Designing a minibinder against an Acinetobacter pilus chaperone

The target is the pili assembly chaperone N-terminal domain-containing protein from Acinetobacter.

Target sequence: MKNTSRWSNVLRKCSLGILATSIFMIQAHAASLQVAPILLEFSPQEKVKELWLTNTGDEAIQGQVRVNAWTQTNNQDILTPSKDLIASPMVLTIPAGQRQLVRLIRSTASNNPSEQAYRLIVDELPNPQAEKQSGLQLLLKYSIPVFFKASSTDVIQQGVTSLNGMTFKYNANKLTVTNLSPHYKRFSQFAYVDAQGQKTPIQKGLMGYVLSGQSMQWSIPATINVKPNGKFVAVVNMDVREQELPISP

Starting binder sequence: SKIKNYVAYIKLGKQSDKPEFENVENEGRVKIKDIDDKELKGKLVIKGKKFTVKVTLSDDDKTLTVRIYDEDGNVVIEKTFDTKDIEVEE

This is the structural model for those sequences.
């Protein structure tokens, strides 16, 4: 809350009252919802995992958790409601400075030979009082990946995730990434490196996921002059270092 | 009596290289009602770090700019919208 103690003492009683009223500005609701973890994997034997929602603010917040199945079709992420994963509770109130456990319960058999993908949508809900007032309202929404892992494990070779079964094709300022492996791949810190070794970042954070058996397409800025003797690099999954993405001819 | 309302969505994790945003797919919904001063401020807390949000409407009401500042005052996210694309009915 703003303090009016900076005002002139000459007009302190009348002017402070008027100026304080004039300066009492529209309060924006602080967005303070935090979620951990930000990615979950169920091994074939796991049935329950925990999600923690933390309110780092000074007012109570309300939250909602929804579950969507996640597929990728026509280079688009597709989310559809699903009951394969149950979140409990789905609607909750978190007092200031506190946290709330949400249990995630797998309802499908764990014998599926292929990896399944979901998104938890965690929404900070609007304060009804703020909805009726002029001003700025800020709300956070999280989309948390959840994977039911197949019995096989992803391969790590020489400190980086294997790209076997992946295809990377560049054409007309678009990179098409196809994943025929049984494991999702997450790409971050995506960049272009020219023949002189000059690196130009394309996406400094999360670029995206390519799900098992799926394909995605990412735009490359037209300002980047992609040449056959250059290369794209990225950090895959949670690797500690980047690797070259092998471009198909 | 007419209220101009805007709703803008900003993919935070894809707009900043700050570690607080990098590995989280989150989205900020910015809703504005009846902006008279062409400028509003708010707060955003991500992974325990505090950010200041500044929303500015251009003088001709054609563009709306959202800027997010870290605690040192550096702009870590800046996004501009055509107001015709984000205006909503009550």
């Amino acid at each position: 809350m703003k303090n009016t103690s900076r005002w002139s003492n000459v007009l302190r009683k009348c002017s402070l009252g008027i100026l304080a009223t004039s300066i009492f500005m529209i309060q924006a609701h602080a967005a303070s919802l935090q979620v951990a973890p930000i990615l979950l994997e169920f091994s074939p034997q796991e049935k329950v995992k925990e999600l923690w929602l933390t309110n780092t603010g000074d007012e109570a917040i309300q939250g909602q958790v929804r579950v969507n199945a996640w597929t990728q079709t026509n280079n688009q992420d597709i989310l559809t409601p699903s009951k394969d994963l149950i979140a409990s509770p789905m609607v909750l109130t978190i007092p200031a400075g506190q946290r709330q456990l949400v249990r995630l319960i797998r309802s499908t058999a764990s014998n599926n030979p292929s990896e399944q993908a979901y998104r938890l949508i965690v929404d900070e809900l609007p304060n009804p009082q703020a909805e009726k007032q002029s001003g700025l309202q800020l709300l956070l929404k999280y989309s948390i990946p959840v994977f039911f892992k197949a019995s096989s494990t992803d391969v790590i070779q020489q400190g980086v995730t294997s790209l076997n079964g992946m295809t990377f094709k560049y054409n007309a300022n678009k990179l098409t990434v196809t994943n025929l492996s049984p494991h999702y791949k997450r790409f971050s810190q995506f960049a272009y490196v020219d023949a002189q070794g000059q690196k130009t970042p394309i996406q400094k954070g999360l670029m995206g996921y390519v799900l098992s058996g799926q394909s995605m397409q990412w735009s490359i800025p037209a300002t980047i002059n992609v040449k056959p003797n250059g290369k794209f690099v990225a950090v895959v999954n949670m690797d500690v270092r980047e690797q070259e993405l092998p471009i198909s001819p | 009596s007419k209220i101009k309302n805007y709703v803008a969505y900003i993919k935070l994790g894809k707009q900043s290289d700050k570690p607080e945003f990098e590995n989280v797919e989150n989205e900020g919904r910015v809703k504005i009602k009846d902006i008279d001063d062409k400028e509003l401020k708010g707060k955003l807390v991500i992974k325990g770090k505090k950010f200041t949000v500044k929303v500015t409407l251009s003088d001709d009401d054609k563009t709306l700019t959202v800027r997010i500042y870290d605690e040192d005052g550096n702009v870590v996210i800046e996004k501009t919208f055509d107001t015709k694309d984000i205006e909503v009915e009550e």

All structures and outcomes here are computed predictions, untested by experiment.

The first mutant, G28L/V45L, is predicted to engage the target far more strongly than the starting binder. Binder Gly28, in strand 2, only grazes target Leu139, whereas leucine rests against target Leu138 and Leu140. In strand 3, binder Leu45 keeps a backbone hydrogen bond to target Ala31, loses one to Gln34 and meets Ser32 and Thr56. Burying the target's leucines plausibly drives the gain, though neither substitution is tested alone. This mutant becomes the incumbent, the design on which further substitutions are made.

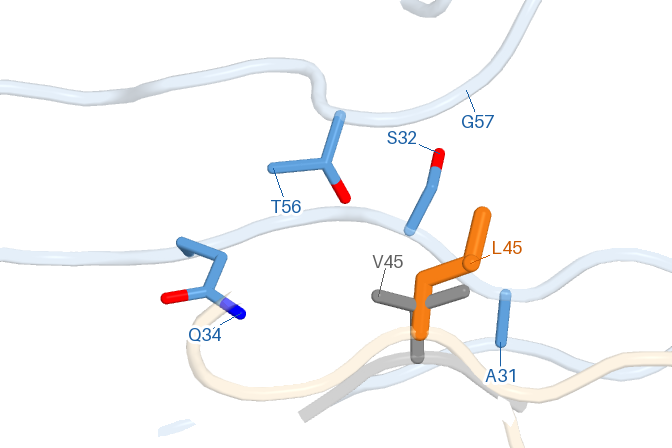
Binder V45L, with the old side chain gray and the new one orange, beside target Ala31, Ser32, Gln34 and Thr56 in blue. Dashes in these pictures mark polar contacts in a single prediction; the text goes by what most predictions agree on, which may be fewer bonds.

When introduced into this binder, N26I/R29K has little effect on predicted binding. Binder loop position 26 gives up its packing against target Tyr142. In strand 2, binder Lys29 gains a salt bridge to target Glu131, and its backbone pairs with target Gln137 instead of Leu139. The binder shifts, gains and losses appear to cancel, and the incumbent stays.

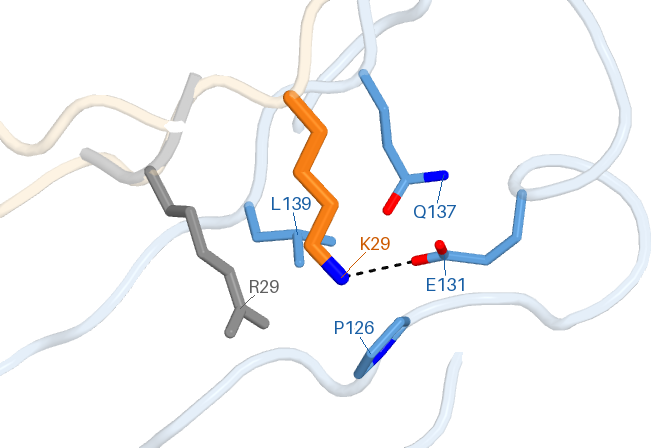
Binder R29K near target Glu131, Gln137 and Leu139, with the old binder laid onto the new pose.

With N23S/V53A, the binder is expected to rank below the incumbent. Binder position 23, in helix 1, is marginal to the interface with either residue. Binder Val53, in strand 4, sits against target Leu138, which alanine scarcely reaches. Looser hydrophobic packing is a reasonable explanation, and the backbone bond from binder Leu45 to target Ala31 also disappears.

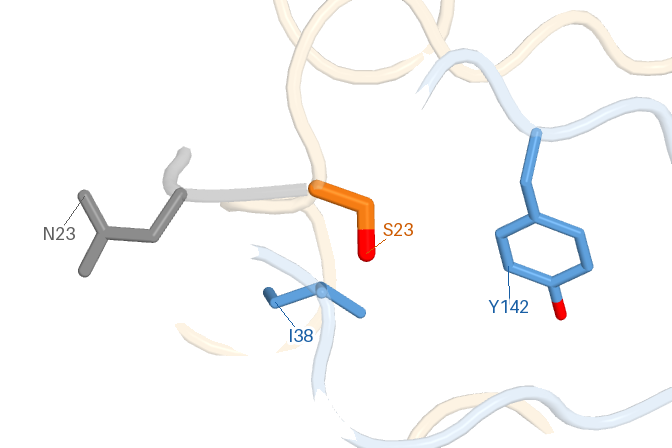
Binder N23S near target Ile38 and Tyr142, with the old binder laid onto the new pose.

Introduced into the incumbent, N26P/L45V/K47G produces a predicted gain in binding. Binder Pro26 still touches target Tyr142, Gly47 retains the backbone bond to target Gln34, and the restored Val45 recovers its own bond to that residue. Elsewhere, binder Glu22 gains a salt bridge to target Arg186 and a hydrogen bond to Ser188. Proline may stiffen one loop while glycine eases a turn in another, but their contributions cannot be separated. This mutant is the new incumbent, with Leu28 carried along.

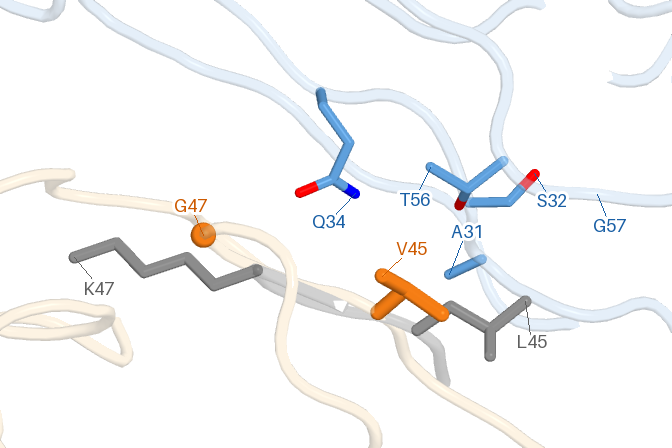
Binder L45V and K47G beside target Ala31, Ser32, Gln34 and Thr56.

For E27S/L28H, the prediction is greatly impaired binding. In strand 2, binder Glu27 pairs with the backbone of target Lys141, and binder Leu28 leans on target Leu138. Neither replacement holds a steady contact, and the binder moves. Polar histidine probably suits this leucine patch poorly, although the serine may contribute. The incumbent is retained.

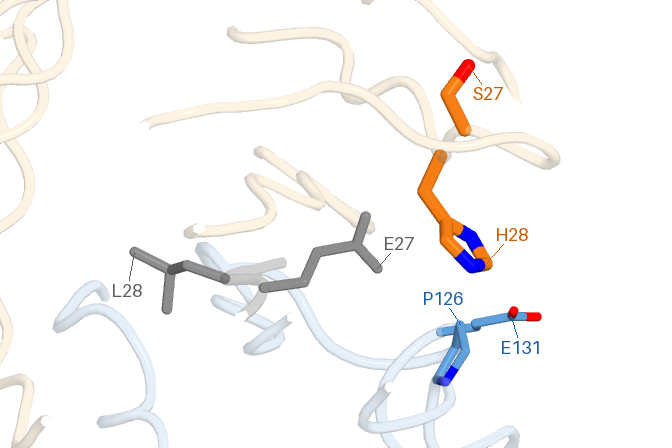
Binder E27S and L28H with target Pro126 and Glu131, the old binder laid onto the new pose.

The Q15D/D36E/K41E mutant is predicted to engage the target less strongly than the incumbent. Before and after, binder position 15 grazes target Lys204, position 41 grazes target Ala28 and Leu136, and position 36 has no stable partner. The binder becomes more negative and its Glu22 loses the salt bridge to target Arg186, but the local contacts do not explain the result.

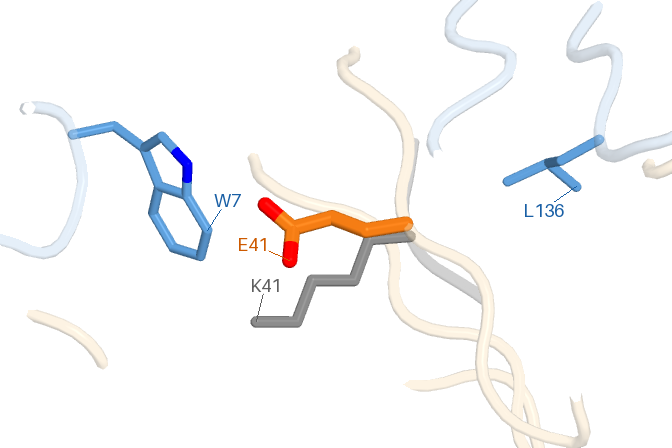
Binder K41E with target Trp7 and Leu136.

When introduced into the incumbent, A8P/D36E/K41E impairs predicted binding. Contacts at these peripheral sites are unchanged, though binder Val45 leaves target Thr56. Proline lacks a backbone amide hydrogen and could disturb binder strand 1. However, D36E/K41E is shared with the previous mutant, so that pair may be responsible.

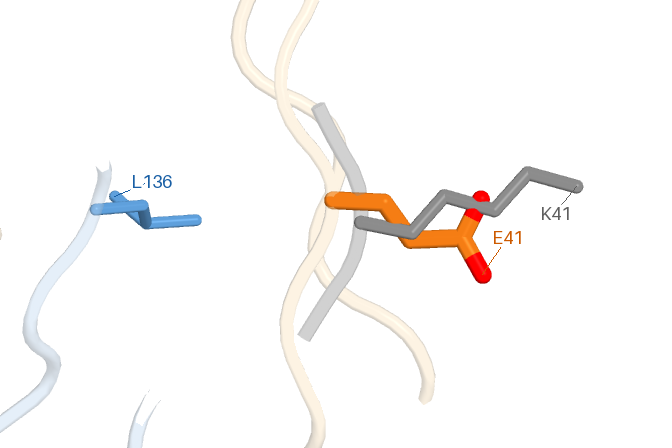
Binder K41E beside target Leu136.

With D17N/I32E/D34T, the binder is expected to rank far below the incumbent. Binder loop residues Asp17 and Asp34 rest against target Gln189 and Ser134 respectively, and neither replacement keeps that packing. Binder Ile32 skims target Gly135 and Leu136, whereas glutamate finds no steady partner. A charge near this nonpolar spot, together with the loosened loops, may explain why the whole binder shifts.

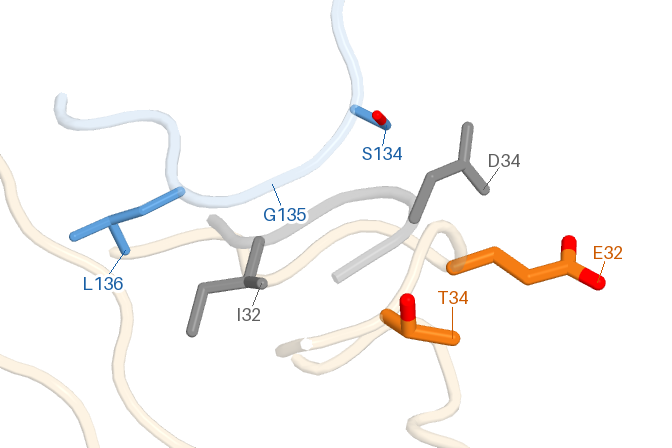
Binder D34T and I32E near target Ser134, Gly135 and Leu136.

Introduced into the incumbent, E22M/R29T/K31L produces essentially no net change in predicted binding. Binder Met22 gives up the salt bridge to target Arg186 but keeps its backbone bond there and lies against Ser188, Gln189 and Gly205. Binder Leu31 forfeits the salt bridge to target Glu131, yet positions 29 and 31 still pair with the backbone of target Leu139 and Gln137. These salt bridges thus seem replaceable when backbone bonds and packing survive. The substitutions are not carried forward.

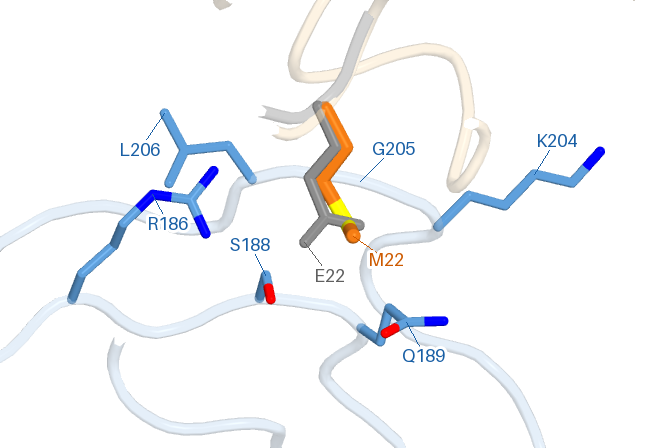
Binder E22M among target Arg186, Ser188, Gln189 and Gly205.

For E25M/K33Y/K43L, the computed result is greatly impaired binding. Binder Glu25, in a loop, forms a salt bridge with target Arg119 and a hydrogen bond with Tyr209; methionine offers only packing. Binder Tyr33 adds contacts around target Glu131 and Lys132, and binder Leu43 reaches target Ala30. These additions apparently cannot offset the lost polar bonds, including those from binder Glu22 to target Arg186 and Ser188.

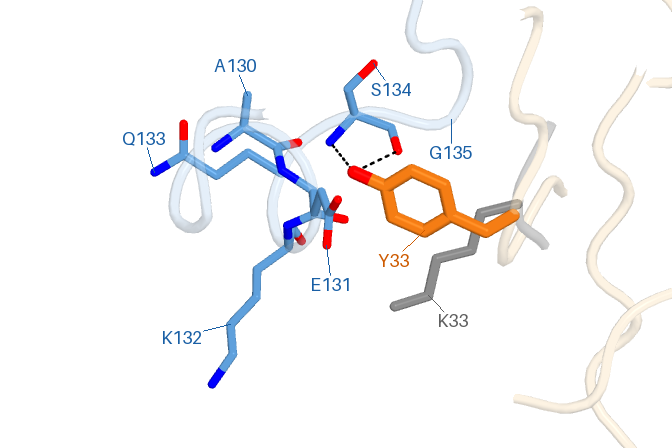
Binder K33Y beside the target segment from Ala130 to Gly135.

The E22H/D34L mutant is predicted to engage the target less strongly than the incumbent. Binder His22 still touches target Gly205 and Leu206 but loses the bonds to Arg186, Ser188 and Gln189, including the backbone bond that methionine preserves. The rigid ring may fit less well than a flexible chain. Binder Leu34 also loses contact with target Ser134, so either substitution could be the cause.

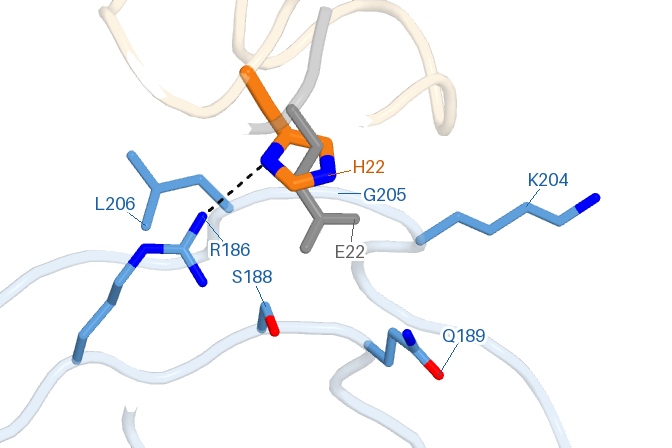
Binder E22H near target Arg186, Ser188, Gly205 and Leu206.

When introduced into the incumbent, E25W/E27A weakens modelled binding. Binder Trp25 lies against target Arg119 and Ser143, without the salt bridge or the bond to target Tyr209, and binder Glu22 again loses hydrogen bonds. Since binder Ala27 keeps its backbone pairing with target Lys141, the missing carboxylate at position 25 is the more visible explanation.

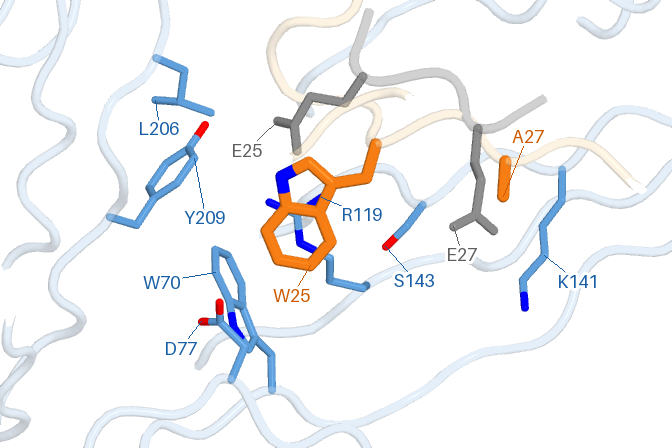
Binder E25W and E27A with target Arg119, Lys141, Ser143 and Tyr209.

With E25L/K33T/V55I, the binder is expected to rank far below the incumbent. Binder Leu25 retains only the packing against target Leu206. In strand 2, the short Thr33 keeps the backbone bond to target Gly135 but loses lysine's contacts with target Glu131 and Ser134. Binder Ile55 meets target Leu136 as valine does, so the losses at 25 and 33 probably matter most.

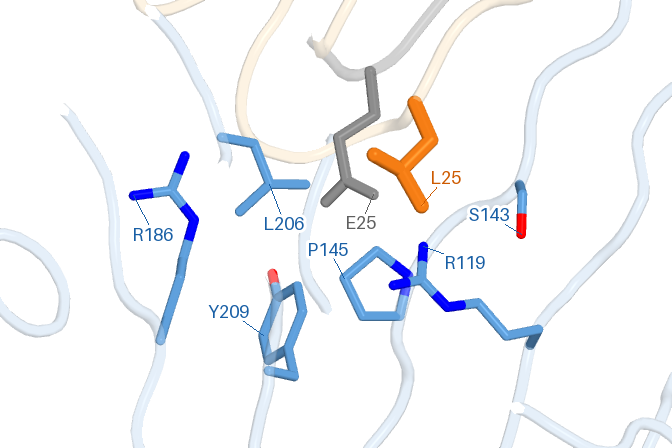
Binder E25L near target Arg119, Leu206 and Tyr209.

Introduced into the incumbent, L44W/I46L produces a large predicted loss in binding. Binder Leu44 and Ile46, in strand 3, both press on target Leu140. Tryptophan keeps that contact and adds target Ala31, while binder Leu46 turns to target Tyr142. The binder shifts and loses bonds as far away as target Leu206 and Arg186, suggesting that size and shape matter here as well as hydrophobicity.

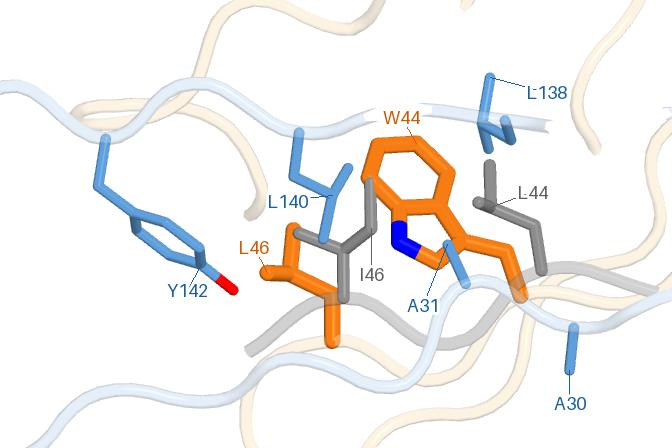
Binder L44W and I46L near target Ala31, Leu140 and Tyr142, with the old binder laid onto the new pose.

For E27A/G42A, the prediction is impaired binding. Binder Ala27 again pairs with target Lys141, and Ala42, in strand 3, meets target Leu136 and Leu138 more fully than glycine does. Yet binder Lys14 and Asp17 lose their respective contacts with target Met207 and Gln189. The added methyl may crowd the interface, or the side chain of binder Glu27 may matter in a way its contacts do not reveal.

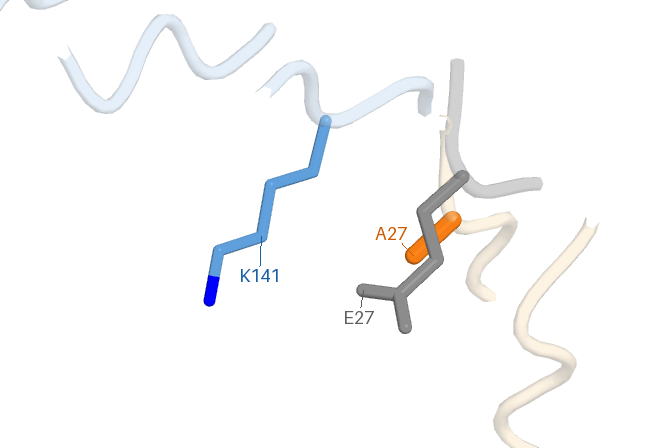
Binder E27A beside target Lys141.

The K14L/D34G/L40K mutant is predicted to engage the target less strongly than the incumbent. Binder Leu14 trades a hydrogen bond to the backbone of target Met207 for packing against Leu206, and binder Gly34 hardly reaches target Ser134. Binder Lys40 loses target Gly135 and brings a charge toward the nonpolar target Leu136. Each change could contribute.

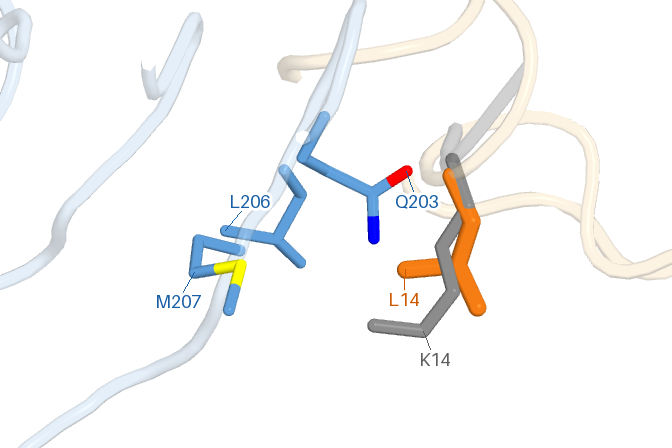
Binder K14L near target Gln203, Leu206 and Met207.

When introduced into the incumbent, K14R/E25V impairs predicted binding. Binder Arg14 keeps the hydrogen bond to the backbone of target Met207 and adds one to Leu206. Binder Val25 touches target Leu206 but has no bonds to Arg119 or Tyr209. As with methionine, tryptophan and leucine, the missing carboxylate is the likely cost, although position 25 is never changed alone.

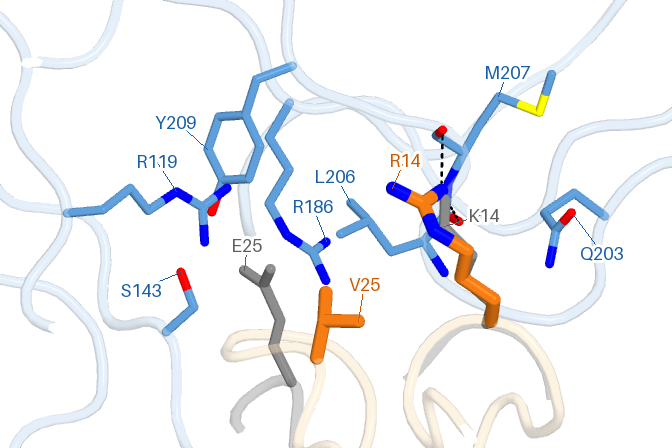
Binder E25V and K14R with target Arg119, Leu206, Met207 and Tyr209.

The best design overall is the fourth mutant, which is predicted to bind far better than the start and has a confidently modelled interface. Because position 45 returns to valine, its net substitutions are N26P/G28L/K47G.

Final binder sequence: SKIKNYVAYIKLGKQSDKPEFENVEPELRVKIKDIDDKELKGKLVIGGKKFTVKVTLSDDDKTLTVRIYDEDGNVVIEKTFDTKDIEVEE

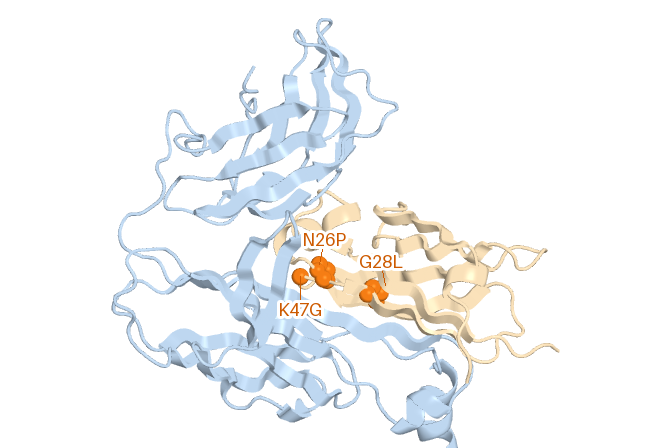
The final complex, with the target pale blue, the binder pale orange and side chains that differ from the start as orange spheres.

The predictions favor a binder that pairs with the target's backbone along two strands. Binder positions 27, 29, 31 and 33 bond to target Lys141, Leu139, Gln137 and Gly135, while binder positions 43, 45, 47 and 48 hold target Ala31 and Gln34. Target Leu136, Leu138 and Leu140 are best covered by medium-sized aliphatic side chains, here binder Leu28, Val30, Leu40, Leu44, Ile46, Val53 and Val55. Binder Pro26, Val45 and Gly47 are favored as a set.

Around this core, the predictions favor glutamate at binder position 25, facing target Arg119 and Tyr209, and a flexible glutamate or methionine at 22, near target Arg186. They also favor keeping the polar binder residues Lys14, Asp17, Glu27, Lys33 and Asp34, although all this evidence comes from combined substitutions. They argue against polar, undersized or bulky residues at the target's leucines, and against trading the polar bonds of binder Glu25 for extra packing.